Q: The target is the ribonuclease VapC from an Acidimicrobiia bacterium. Its sequence is: MILADTSAWMEYDRGTDSPAHRKLVELIAEGGQNVAVTEPVLMEVLGGANDDQNHQRLYNLLTSLSWLAMNPAADFEGAARINRVCRTSGVAAPGYIVCMIANIAMRTESEILTADQDFHRVAELFPLKFAAMP

The starting design is an 84-residue minibinder: MSDLTREELVEQFRRGMAQIIRRDDLLSALAYYDFFSGYLDEDLLREAYMAAYVDAGRPADRAAEAWAIFLEAARRYRREREAR

Predicted complex (target, then binder):
Amino acid sequence: MILADTSAWMEYDRGTDSPAHRKLVELIAEGGQNVAVTEPVLMEVLGGANDDQNHQRLYNLLTSLSWLAMNPAADFEGAARINRVCRTSGVAAPGYIVCMIANIAMRTESEILTADQDFHRVAELFPLKFAAMP
Amino acid sequence: MSDLTREELVEQFRRGMAQIIRRDDLLSALAYYDFFSGYLDEDLLREAYMAAYVDAGRPADRAAEAWAIFLEAARRYRREREAR
């Protein structure tokens, strides 16, 4: 399963023709069964929507795809622990939402599709995997 | 990209744990060990921890004792989390 993060969806929504945008177009064109969304990603994508029409379009699109549910008992603490370990190890710590998305991806054995380099900082210390991009 | 092998996971843990041991942050070491205990068995984690201890510049003849002390703390750490 491929978990697309907020930055990948922003590339898609803006139509940037970036590797993340092109990969998402490919995954959706193949039926959307191999790309997933999670609650923190949906929250950030909808929070960035410019108007109600764009909000509804993004909501309908993202909720039509595969879903990797957040686990509050595991993912809040998991995000905090990833952030702490990154800070202590001399890795510039990613924000808590990046750490949470990374924890969800590792817990669900998923690959991250992202345009945000902060996930690569997590991958220096944790077994985070990345989707291939064109 | 292939999934990480057991050997790649052991090496990642060894390298990361060495960085944490150099910083002398027990809480981060416990959290990191607990995370990797979901991927690797205790025997592999023991070997990797002892190697990380030496990689961090600690005395090799103290590595087995350091592991024994750390493991007791790690078991307490896990029990406290599971009690919540």

Where does it sit?

A: Against target helices bearing E77, R81, R84, T88 and L125, and a loop bearing F126 and P127. The structures and the effects of mutations all come from computer predictions, not measurements.

Q: What happens with R to G at position 23 and S to A at position 28 of the binder?

A: The modelled interaction gets stronger, and this candidate becomes the baseline for further mutations. Both positions give up hydrogen bonds to target T88. G23 in helix 1 only grazes it, while A28 in helix 2 rests against target R84 and T88. Their contributions can't be separated.

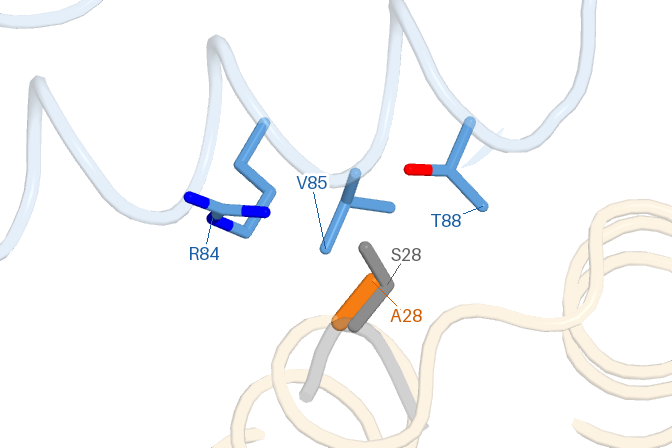
S to A at position 28, with the old side chain gray, the new orange, and target R84, V85 and T88 blue. Throughout, dashed lines are the polar contacts of just the one model drawn; a bond that most other predictions lack is treated as absent in the text.

Q: And Q to Y at position 12, with F to V at position 35?

A: Computed binding goes down sharply. In helix 1, Y12 keeps glutamine's hydrogen bond to the target backbone at A123 but loses the one at F126. In helix 2, the smaller V35 reaches target F126 but no longer M106 or P127.

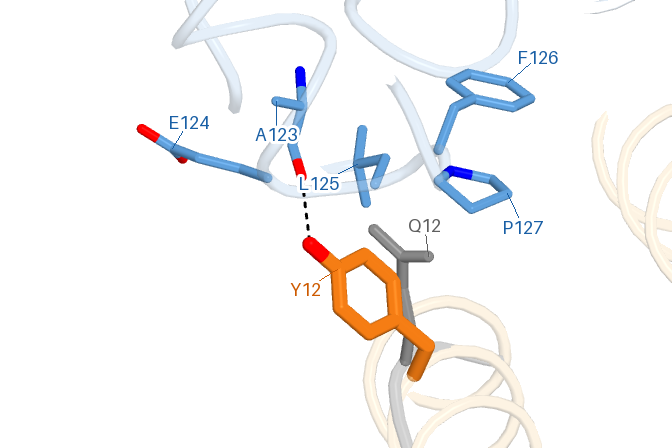
Q to Y at position 12, beside target A123 through P127.

Q: How about F to E at position 36 and R to K at position 84?

A: That is predicted to be very damaging, and the binder's placement becomes uncertain. In the baseline, binder F36 touches target P127, and binder R84 pairs with target E77. A charge beside the nonpolar proline may be costly.

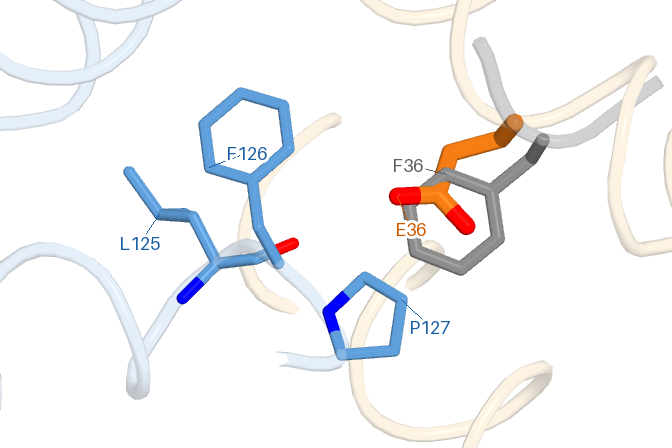
F to E at position 36, near target L125, F126 and P127.

Q: L to I at position 4, plus D to K at position 25?

A: This candidate is far less likely to bind, by the model, which cannot place it reliably. Baseline L4 touches target P127, while D25, in a binder loop, bonds with target R84 and T88. Lysine could repel that arginine.

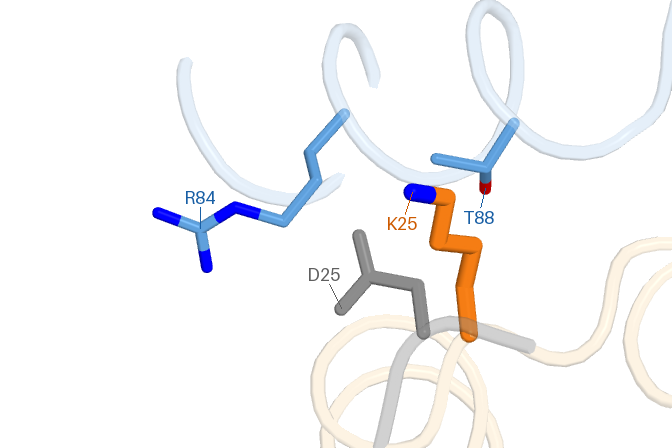
D to K at position 25, with target R84 and T88.

Q: What of Q to W at position 12 and Y to M at position 32?

A: The modelled interaction gets much weaker, with no dependable arrangement to inspect. Binder Q12 and Y32 both hydrogen-bond to the target backbone around L125, which the replacements probably cannot reproduce.

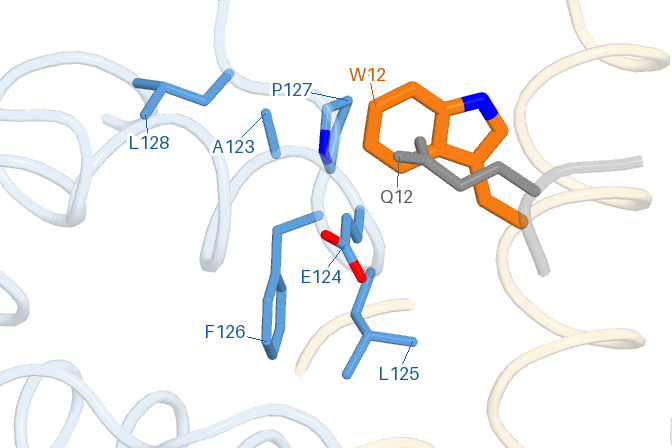
Q to W at position 12, alongside target A123 through L128.

Q: Suppose the mutations are A to E at position 31 and F to L at position 35?

A: The candidate is predicted to bind much more weakly. In helix 2, E31 gains a salt bridge to target R84, but binder D25 loses its own, and binder R81 loses its bridge to target E77. Binder L35 also falls short of target M106.

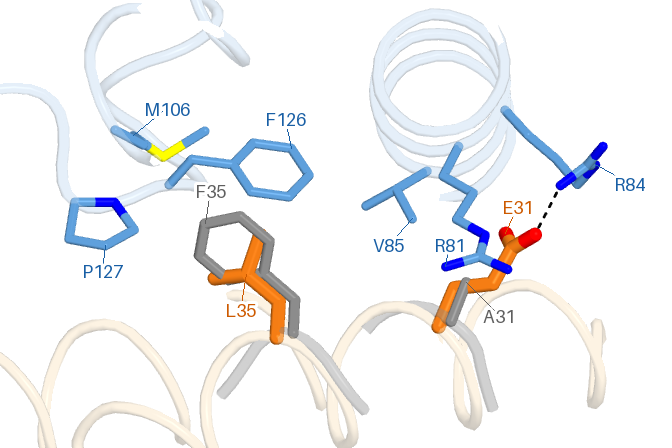
F to L at position 35 and A to E at position 31, among target R81, R84, M106 and F126.

Q: What about L to F at position 4 and Q to R at position 19?

A: Computed binding goes up, and both helix 1 mutations enter the baseline. F4 extends leucine's contact with target P127 to L128 and K129. R19 stays against target S89, adding a hydrogen bond to its backbone and a salt bridge to target E124, plausibly thanks to arginine's length and charge.

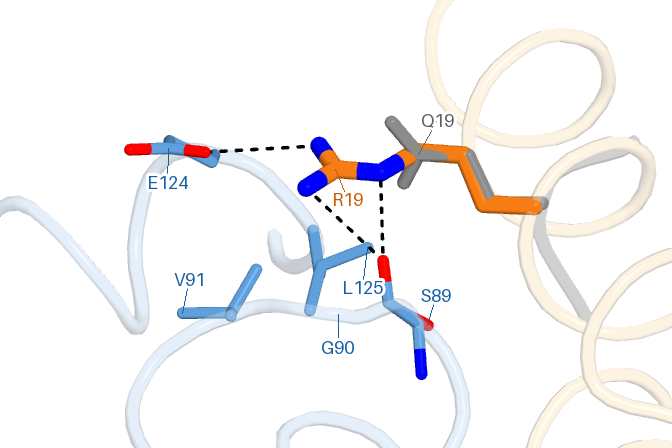
Q to R at position 19, near target S89 and E124.

Q: And A to V at position 28, with R to Y at position 84?

A: The pair is predicted to be severely damaging. Binder Y84 loses arginine's salt bridge to target E77. Binder V28 loses contact with target R84, and neighboring D25 loses its bonds to target R84 and T88, perhaps because valine crowds the area.

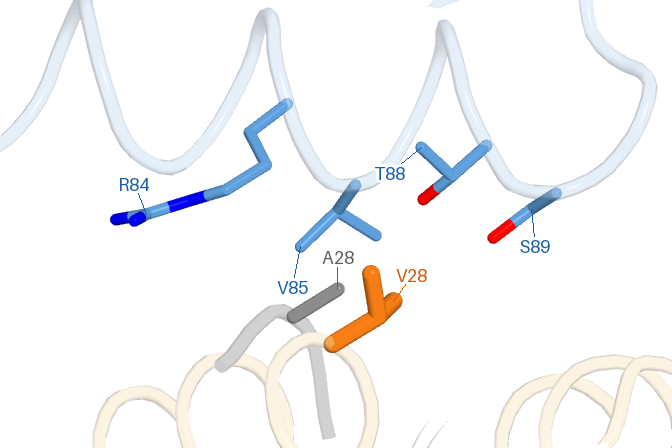
A to V at position 28, facing target R84, V85, T88 and S89.

Q: D to E at position 25 and Y to I at position 77?

A: Computed binding drops steeply. Binder E25 keeps aspartate's polar bonds but no longer nestles against target T88. In helix 4, I77 loses tyrosine's hydrogen bond to target R81. The bridge from binder R84 to target E77 also disappears.

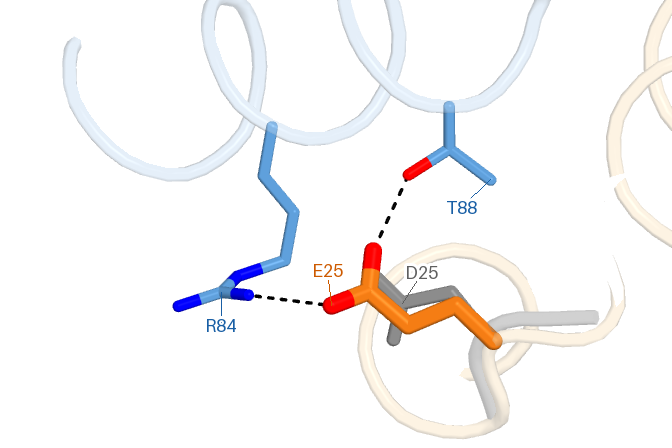
D to E at position 25, beside target R84 and T88.

Q: How does F to L at position 4 fare with A to E at position 31?

A: The modelled interaction gets far weaker. Binder L4 retains only target P127. Again binder E31 pairs with target R84 while binder D25 loses that bridge, suggesting that the acids compete for one partner.

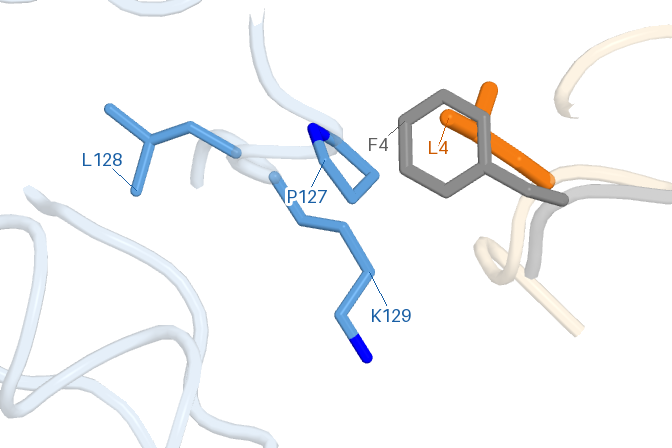
F to L at position 4, by target P127, L128 and K129.

Q: What about R to V at position 19 and R to K at position 81?

A: This candidate is predicted to bind more weakly. Binder V19 still touches target S89 but loses the hydrogen bond there and the bridge to target E124. Binder K81 loses the bridge to target E77 yet remains near the like-charged target R81.

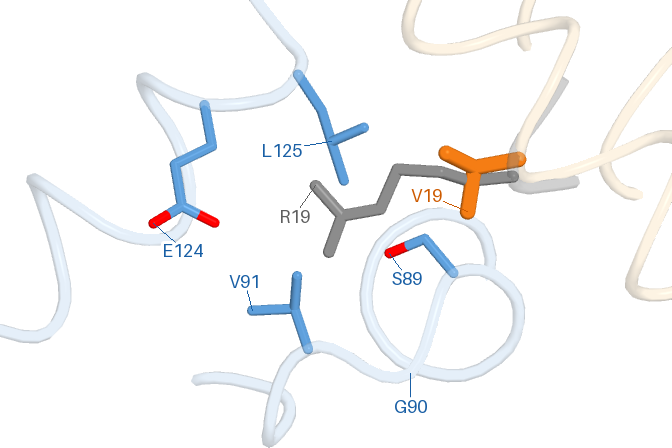
R to V at position 19, near target S89 and E124.

Q: Q to V at position 12, together with D to Y at position 25?

A: By the model, binding is much less likely, and the new contacts are unresolved. Binder V12 has no side-chain group to hydrogen-bond with the target backbone, and Y25 has no charge to pair with target R84.

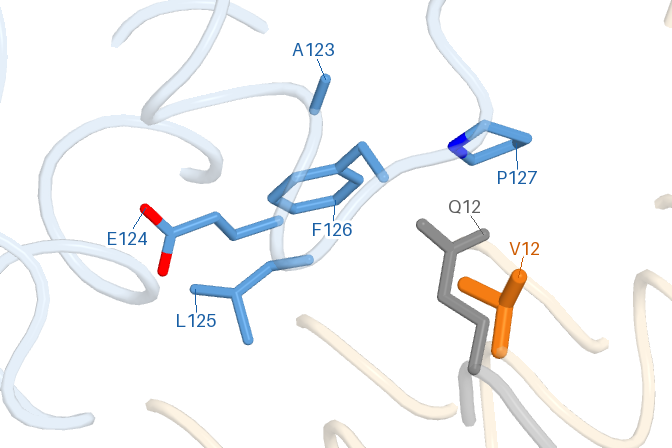
Q to V at position 12, next to target A123 through P127.

Q: And D to L at position 25, with Y to W at position 77?

A: Computed binding goes down. Binder L25 and W77 lie against target R84 and R81 respectively, but the earlier salt bridge and hydrogen bonds are gone. Packing alone seems an incomplete substitute on this polar patch.

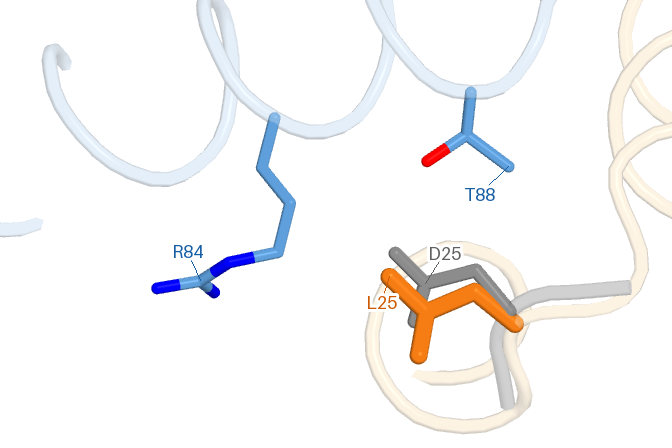
D to L at position 25, with target R84 and T88.

Q: What follows from F to L at position 4 and F to G at position 35?

A: They are predicted to be highly damaging, leaving no trustworthy placement. In the baseline, F4 touches target P127 through K129, and F35 covers target M106, F126 and P127. Glycine removes that cover and may loosen helix 2.

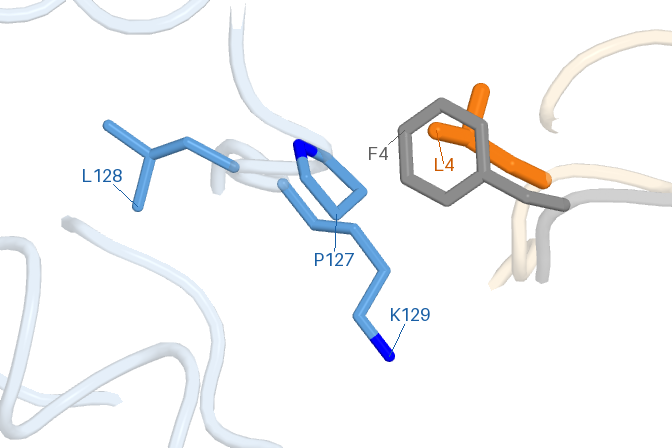
F to L at position 4, alongside target P127, L128 and K129.

Q: M to S at position 1 and F to Q at position 35?

A: The modelled interaction gets weaker. At the binder's tip, S1 loses a marginal contact with target E109. Binder Q35 keeps only target F126, although binder F36 regains target P127. A polar amide probably suits this greasy patch less well.

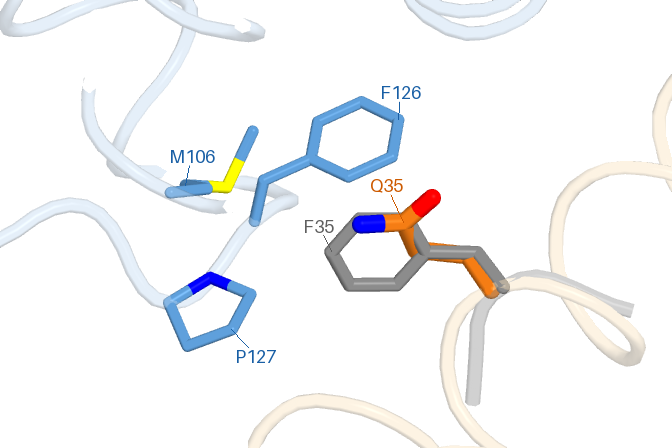
F to Q at position 35, facing target M106, F126 and P127.

Q: How about F to R at position 4 and A to M at position 31?

A: This candidate is predicted to bind more tightly and becomes the baseline. Binder M31 reaches target R84 as well as R81, plausibly lying along their hydrocarbon stems without competing with binder D25. Binder R4 has no lasting target contact, and binder D3 loses its bridge to target K129, so the contacts don't explain any benefit from position 4.

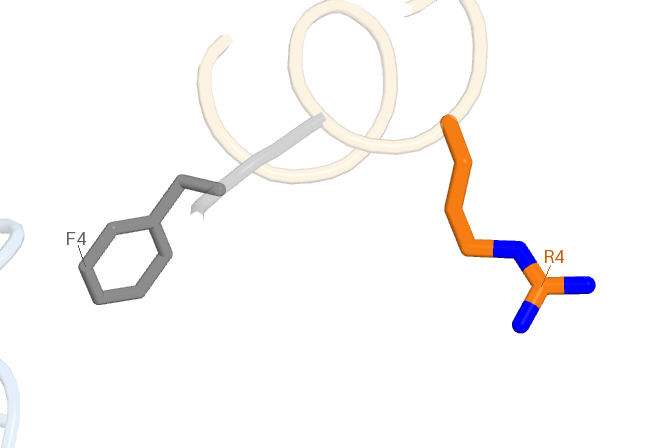
F to R at position 4, with the old binder laid onto the new pose and no target residue near enough to draw.

Q: Which design comes out best overall?

A: That baseline, predicted with a confident interface to bind far more tightly than the start. It carries the new binder residues R4, R19, G23, A28 and M31: MSDRTREELVEQFRRGMARIIRGDDLLAALMYYDFFSGYLDEDLLREAYMAAYVDAGRPADRAAEAWAIFLEAARRYRREREAR

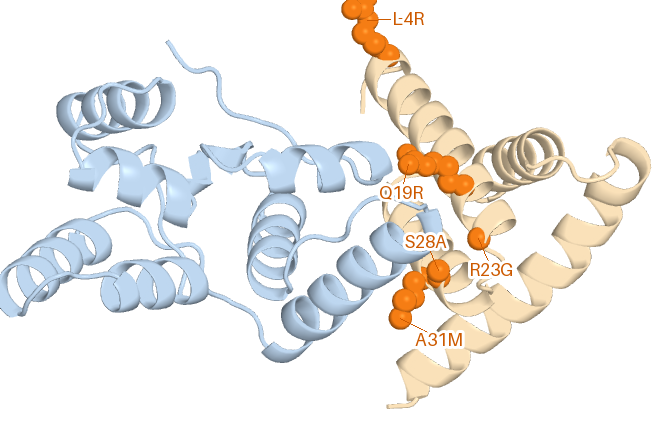
The whole final complex, target pale blue and binder pale orange, with side chains that differ from the start as orange spheres.

Q: So what does this target want from a binder?

A: The mutations come in pairs, so individual roles are inferences. The predictions favor aromatic binder residues at positions 32 and 35, covering target V85, M106, L125, F126 and P127. Around them, they favor binder Q12 bonding to the target backbone, R19 pairing with target E124, D25 holding target R84 and T88, and arginines at 81 and 84 facing target E77. Small alanine suits binder position 28, and uncharged methionine suits 31.

They disfavor replacing binder Q12 or D25, shrinking F35, placing a branched side chain at 28, or adding a competing acid at 31.